User: The target is a PadR family transcriptional regulator from Nocardioides.

Target sequence: TLSRMTGRDVGASRETLLMRGVLDMCVLAILEGEPLHAYGLVQRLQECGFSAVSYGTVYPLVTRLKKQGLVDQTLEESPSGPARNVLQVNRSGRTALRLWSEQWHRTTEITRRALSASQETRGNENHVS

Starting binder: MDLANMTYEDLAALLQEIKEMIEAGDLKTAREYMDLFFQALDETGNRPEQMNLEDEASDLWEEYIPFYKD

Co-folded model of the target and the binder:
């Protein structure tokens, strides 16, 4: 059995770890904009910049959101192929999205302030190299 | 590969192959096959009789499959 730490801290870019932390919220936001089947959701996430996202990334996440009661799934008929499961955020999911978005905005503001302080320090200090 | 026509037995066999890849430490191949597995679940309509396979695959993904590519 491989160490879970290898997948989180060693060998992973910092950007990937940050994107993992926001993915549930982004999925709810995309589905609030329009109902999508899983393939469409993968494509939309990739268009947002989640280039490493795939069915494997999305499917377990959506299953979790469905079990949490935040996303509904309906089977839609297709005249040209098999029926497709369409995913849609529900009222509880929209409530969660608003809460998570507020939490995220607070986090980005705190982070931005800390990063500005570091940048100001570098710009204002004289350093002997 | 015609994913939409995979039977329960086809999906179970694919998942067994994936478990063997994980046990062997070949996580890059396991990830690729897991992507196909979930795509097949989607294309077959994710029928209720497949729920145990979906749950098992999701647990394996969350526990063993790295999010990053490198």
């Amino acid at each position: 059995t491989l160490s879970r730490m290898t997948g989180r801290d060693v060998g992973a870019s910092r950007e990937t770890l940050l994107m993992r932390g926001v993915l549930d919220m982004c999925v709810l936001a995309i589905l609030e904009g329009e109902p999508l089947h899983a393939y469409g959701l993968v494509q939309r996430l990739q268009e947002c910049g989640f280039s490493a996202v795939s069915y494997g990334t999305v499917y377990p996440l959506v299953t979790r959101l469905k079990k949490q009661g935040l996303v509904d799934q309906t089977l839609e008929e297709s005249p040209s192929g098999p029926a497709r499961n369409v995913l849609q955020v529900n009222r509880s999911g929209r409530t969660a999205l608003r809460l998570w978005s507020e939490q995220w905005h607070r986090t980005t503001e705190i982070t931005r302030r800390a990063l500005s302080a570091s940048q100001e320090t570098r710009g204002n200090e004289n350093h002997v190299s | 590969m015609d994913l939409a026509n995979m039977t329960y037995e086809d999906l179970a066999a694919l998942l067994q192959e994936i478990k063997e890849m994980i046990e062997a430490g070949d996580l890059k191949t396991a990830r690729e096959y897991m992507d196909l597995f979930f795509q097949a679940l989607d294309e077959t309509g994710n029928r209720p009789e497949q729920m145990n396979l979906e749950d098992e695959a999701s647990d394996l993904w969350e526990e063993y499959i790295p999010f990053y590519k490198d």

Reply: All structures here are modeled, so every effect on binding is a prediction rather than a measurement.

User: What do the binder mutations W61Y, in helix 3, and P66E, in the tail, do?

Reply: The mutant ties with the starting design in silico. The pose shifts, and Y61 still touches target G56 and P60 but loses tryptophan's contact with T57 and hydrogen bond to G56. E66 gains a salt bridge to target R20, perhaps compensating. Neither mutation is kept.

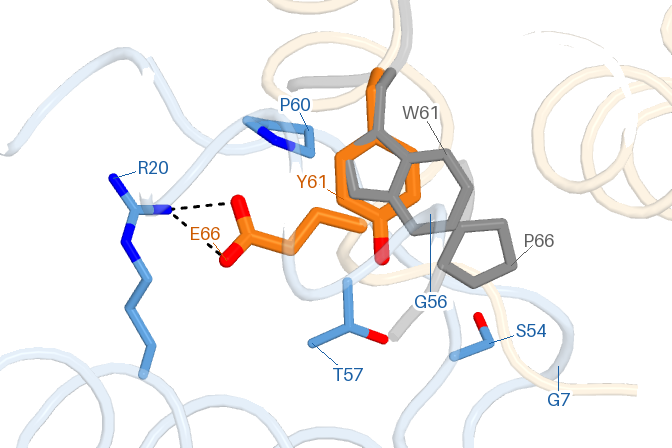
W61Y and P66E near target R20, G56 and P60, with old side chains gray, new ones orange and target residues blue. In every panel, a dashed line is a polar contact in that particular model; the text counts only contacts that most of the models share.

User: What about G25S in a loop and D35N in helix 2?

Reply: Predicted binding is essentially unchanged, so the incumbent stays. Position 25 remains off the interface. N35 preserves aspartate's hydrogen bonds to target S54 and the G56 backbone, suggesting that these need no charge.

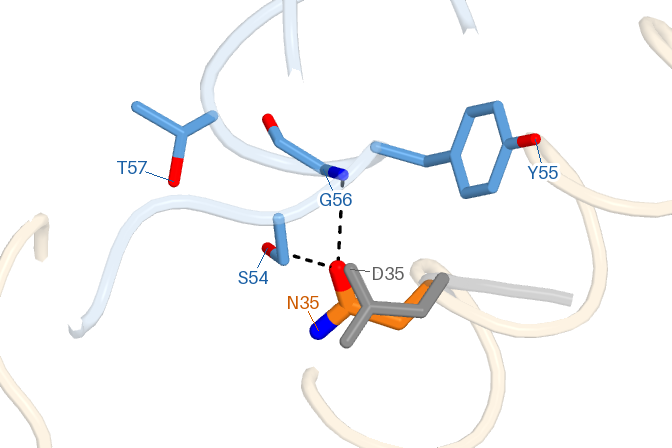
D35N beside target S54 and G56.

User: And R31K, Q50D and P66E?

Reply: This mutant outperforms in silico and becomes the incumbent. In helix 2, K31 hydrogen-bonds to target S54, which arginine only grazed. D50 in helix 3 makes no steady contact, and E66 only brushes the target. Binder E62 gains a salt bridge to target R20, while W61 loses most of its packing. No single mutation can take the credit.

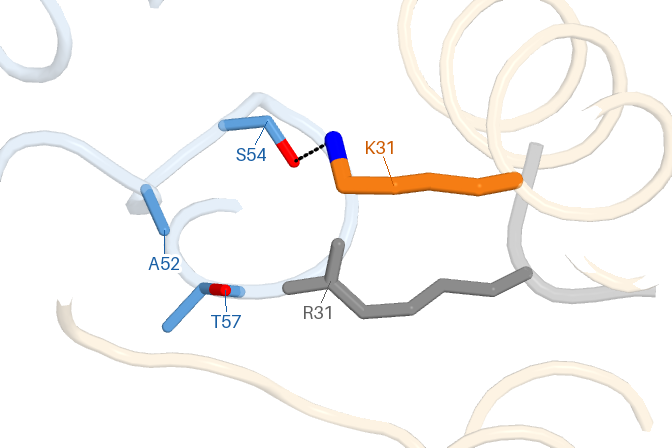
R31K beside target A52, S54 and T57.

User: How do D35E, the loop mutation R47L and W61Y fare?

Reply: They make little predicted difference and are dropped. In a shifted pose, the longer E35 adds a hydrogen bond to the target Y55 backbone, and Y61 rests against target G56 and P60. However, binder K31 loses its bond to target S54. Position 47 has no steady contact either way.

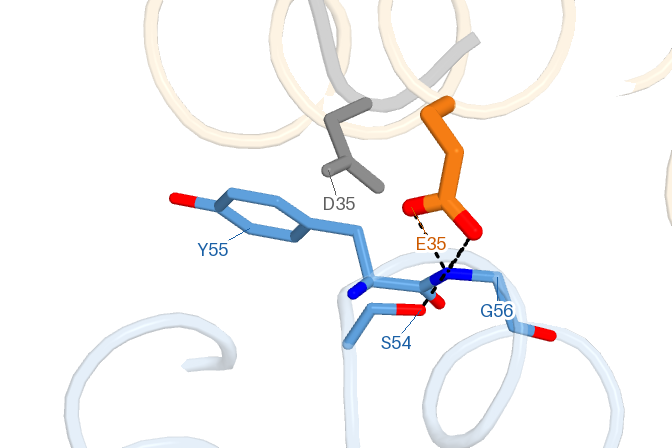
D35E beside target S54, Y55 and G56.

User: What about N52D in helix 3 with W61Y?

Reply: The pair is predicted to bind worse and is discarded. Position 52 stays off the interface, while Y61 gains packing and a hydrogen bond at target G56. The pose shifts, costing binder K31, D35 and E62 contacts with target S54, Y55 and R20, respectively, which may outweigh the gains.

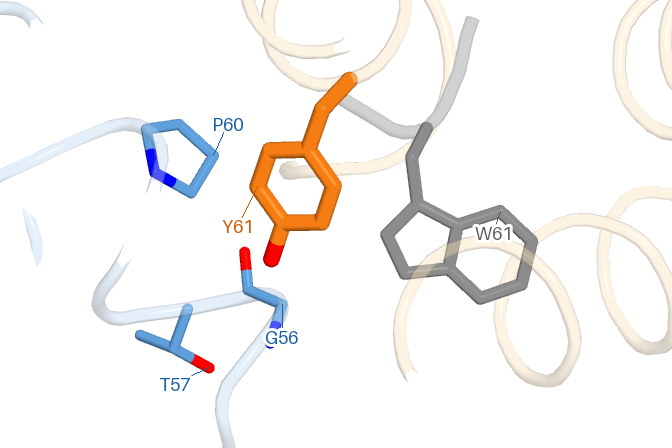
W61Y beside target G56, T57 and P60.

User: And F38I in helix 2, with F67Y and K69S in the tail?

Reply: The mutant underperforms badly in silico, with no reliable pose, so the incumbent stands. F38 lay against target G56, Y59 and P60, a surface that branched isoleucine may cover poorly. F67 touched target T16, M19 and L23, and K69 touched S51 and A52. Any of the mutations could be responsible.

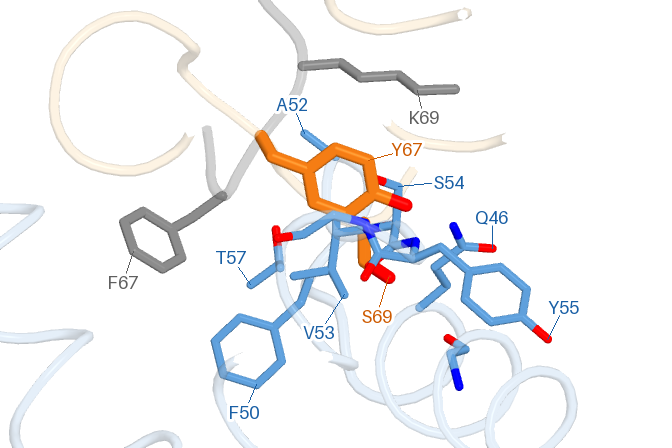
F67Y and K69S laid onto the earlier pose, near target F50, A52 and V53.

User: What happens with F38Y and F67T?

Reply: Predicted binding is far worse, the placement is uncertain, and both are rejected. Tyrosine adds a hydroxyl at the largely nonpolar contact around target P60, while threonine removes the tail's aromatic ring. At least one phenylalanine seems important, but they change together.

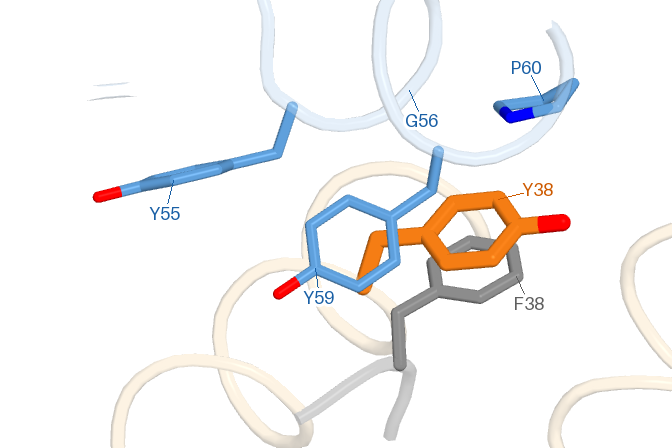
F38Y beside target Y55, G56, Y59 and P60.

User: How about Q39N in helix 2 and E54Q in helix 3?

Reply: This mutant underperforms the incumbent in silico and is set aside. N39 still touches target Y55, and Q54 retains contact with target Y59 and the hydrogen bond to T63. Those contacts don't explain the decline, though binder D35 and D42 both lose interactions with target Y55.

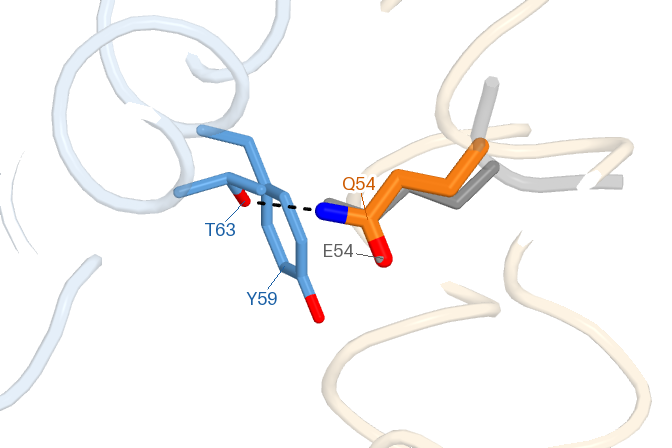
E54Q beside target Y59 and T63.

User: And K31E with D42E, both in helix 2?

Reply: They are predicted to bind worse, so neither stays. The charge reversal at 31 loses the bond to target S54. E42 trades aspartate's contacts with target Y55 for a hydrogen bond to Y59 and a salt bridge to R84. The pose is different, so the longer side chain may fit the original site poorly.

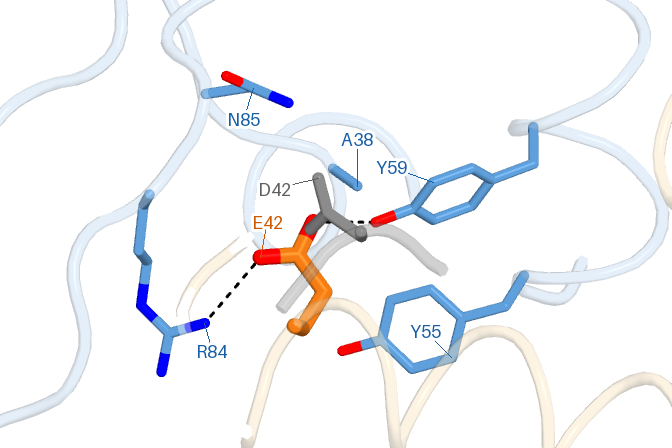
D42E among target Y55, Y59 and R84.

User: What do A4I, near the N-terminus, and E66D do?

Reply: The prediction is about level, and the incumbent remains. I4 touches target P82 as alanine did. D66 forms a salt bridge with target R8, but the pose shifts and other contacts, including binder K31's, disappear.

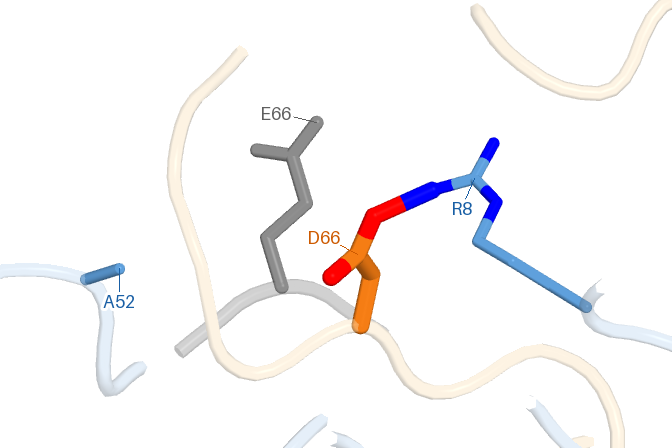
E66D with target R8 and A52.

User: What about D35E, N52D and W61Y together?

Reply: The combination is predicted to bind far better and becomes the incumbent. E35 bonds to target S54 and the Y55 and G56 backbone, Y61 meets target G56 and P60, and D52 has no steady contact. As the pose shifts, binder D42 gains hydrogen bonds to the backbone of target A38 and Y39, whose amide groups suit a carboxylate.

Adding D35E is all that separates this from the underperforming N52D and W61Y pair. Yet D35E with R47L and W61Y gave no gain, so its predicted benefit appears to depend on context.

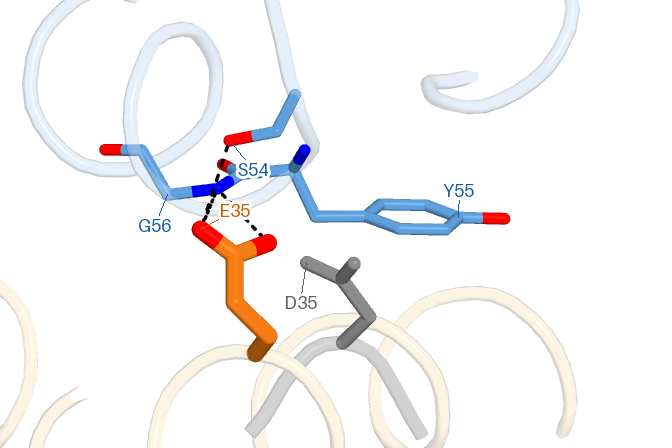
D35E beside target S54, Y55 and G56.

User: And L14M in helix 1 with E54Q?

Reply: This mutant outperforms in silico and takes over as the incumbent. Position 14 stays off the interface. Q54 keeps its contacts with target Y59 and T63 but gives up glutamate's salt bridge to K66, while binder D42 switches a hydrogen bond from target Y55 to Y59. The contacts don't clearly explain the gain, and E54Q also appeared in a weaker prediction.

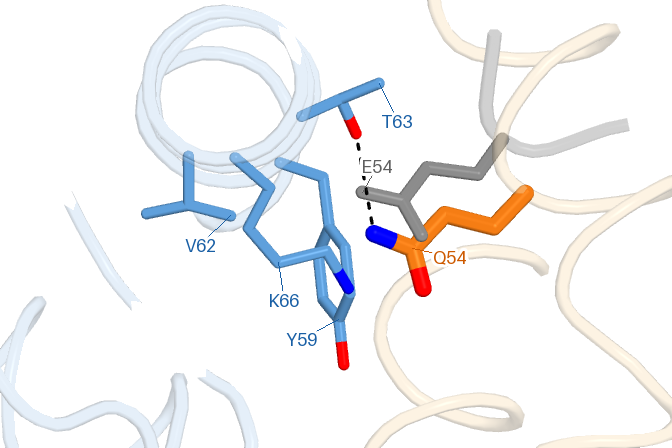
E54Q beside target Y59, T63 and K66.

User: How do Q54L, S58D and E66V compare?

Reply: They underperform sharply in silico, yield no dependable pose, and are dropped. Leucine cannot make Q54's hydrogen bond to target T63. In helix 3, aspartate may crowd the spot where S58 met target P60 and T63. Valine cannot keep the salt bridge E66 has formed with target R20. Their separate costs are unknown.

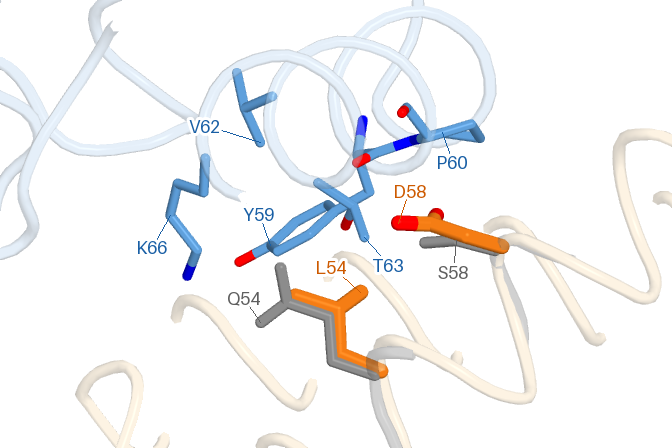
S58D and Q54L laid onto the earlier pose, near target Y59, P60 and T63.

User: What about E35Y and Y61E?

Reply: Much worse binding is predicted, with no trustworthy pose, so the incumbent holds. A bulky ring at 35 probably cannot reproduce the hydrogen bonds to target S54, Y55 and G56. Glutamate at 61 puts a charge where a ring covered target G56 and P60.

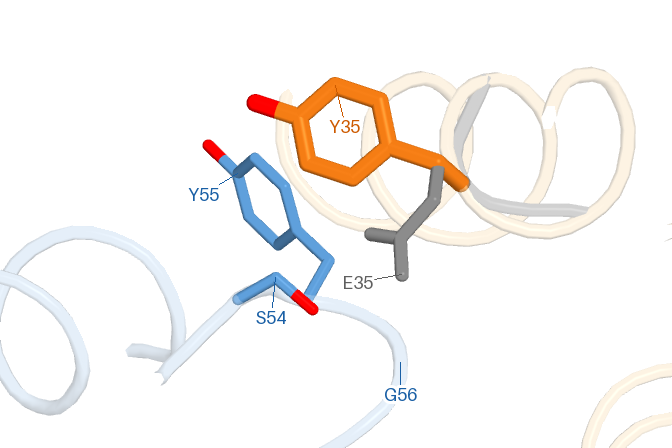
E35Y laid onto the earlier pose, beside target S54, Y55 and G56.

User: And F38Q, R47H and S58A?

Reply: The mutant falls far behind in silico, cannot be placed confidently, and is rejected. Polar glutamine replaces the ring against target Y55, G56, Y59 and P60, and alanine removes the hydroxyl bonded to target T63. R47 only skimmed target N85. Every F38 replacement accompanies a steep predicted drop, though none occurs alone.

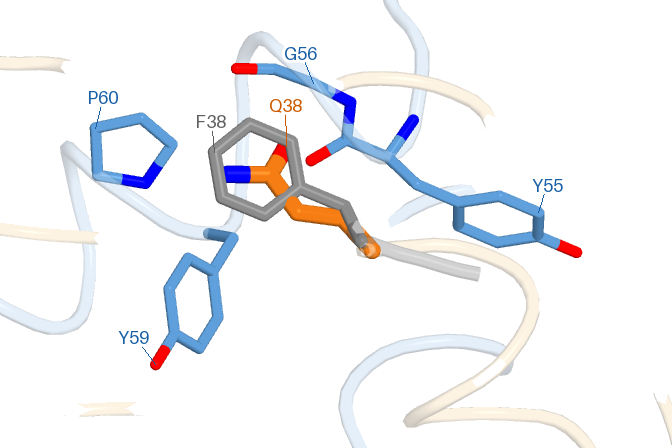
F38Q beside target Y55, G56, Y59 and P60.

User: What do E35F, D42S and D55L do?

Reply: They are predicted to bind far worse, without a credible pose, and are not kept. Phenylalanine cannot form E35's side-chain hydrogen bonds. Serine is probably too short to replace D42's network with target H37, A38, Y39 and Y59. D55 in helix 3 only lightly touched target T63 and K67, making it a less likely cause.

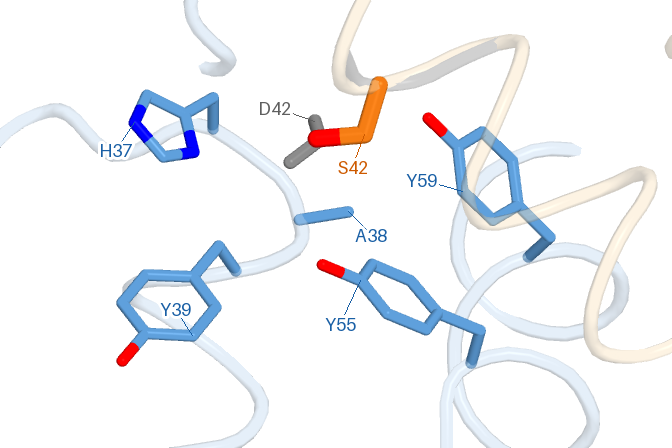
D42S laid onto the earlier pose, among target H37, A38, Y39 and Y59.

User: Which design comes out best, and what does this target want?

Reply: The best carries L14M, R31K, D35E, Q50D, N52D, E54Q, W61Y and P66E. It is predicted to bind far better than the start, with a confidently modeled interface.

Final binder: MDLANMTYEDLAAMLQEIKEMIEAGDLKTAKEYMELFFQALDETGNRPEDMDLQDEASDLYEEYIEFYKD

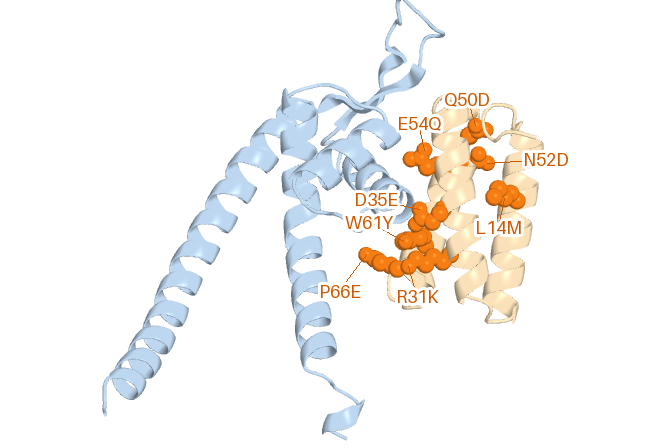
The final complex, with the target pale blue, the binder pale orange and mutated side chains as orange spheres.

The predictions favor aromatic rings, binder F38 and Y61, over target G56 and P60, with F67 against target R20. Around them they favor hydrogen bonding: E35 to target S54 and the neighboring backbone, a short acidic D42 to target H37 through Y39, and Q54 and a small S58 to target T63. Binder D59, E62 and E66 supply negative charge opposite target K67, R64 and R20, respectively.

They disfavor replacing F38, putting rings at 35 or charge at 61, resizing D42, and removing the hydrogen bonds to target T63. These preferences are inferred from combined mutations, so each remains tentative.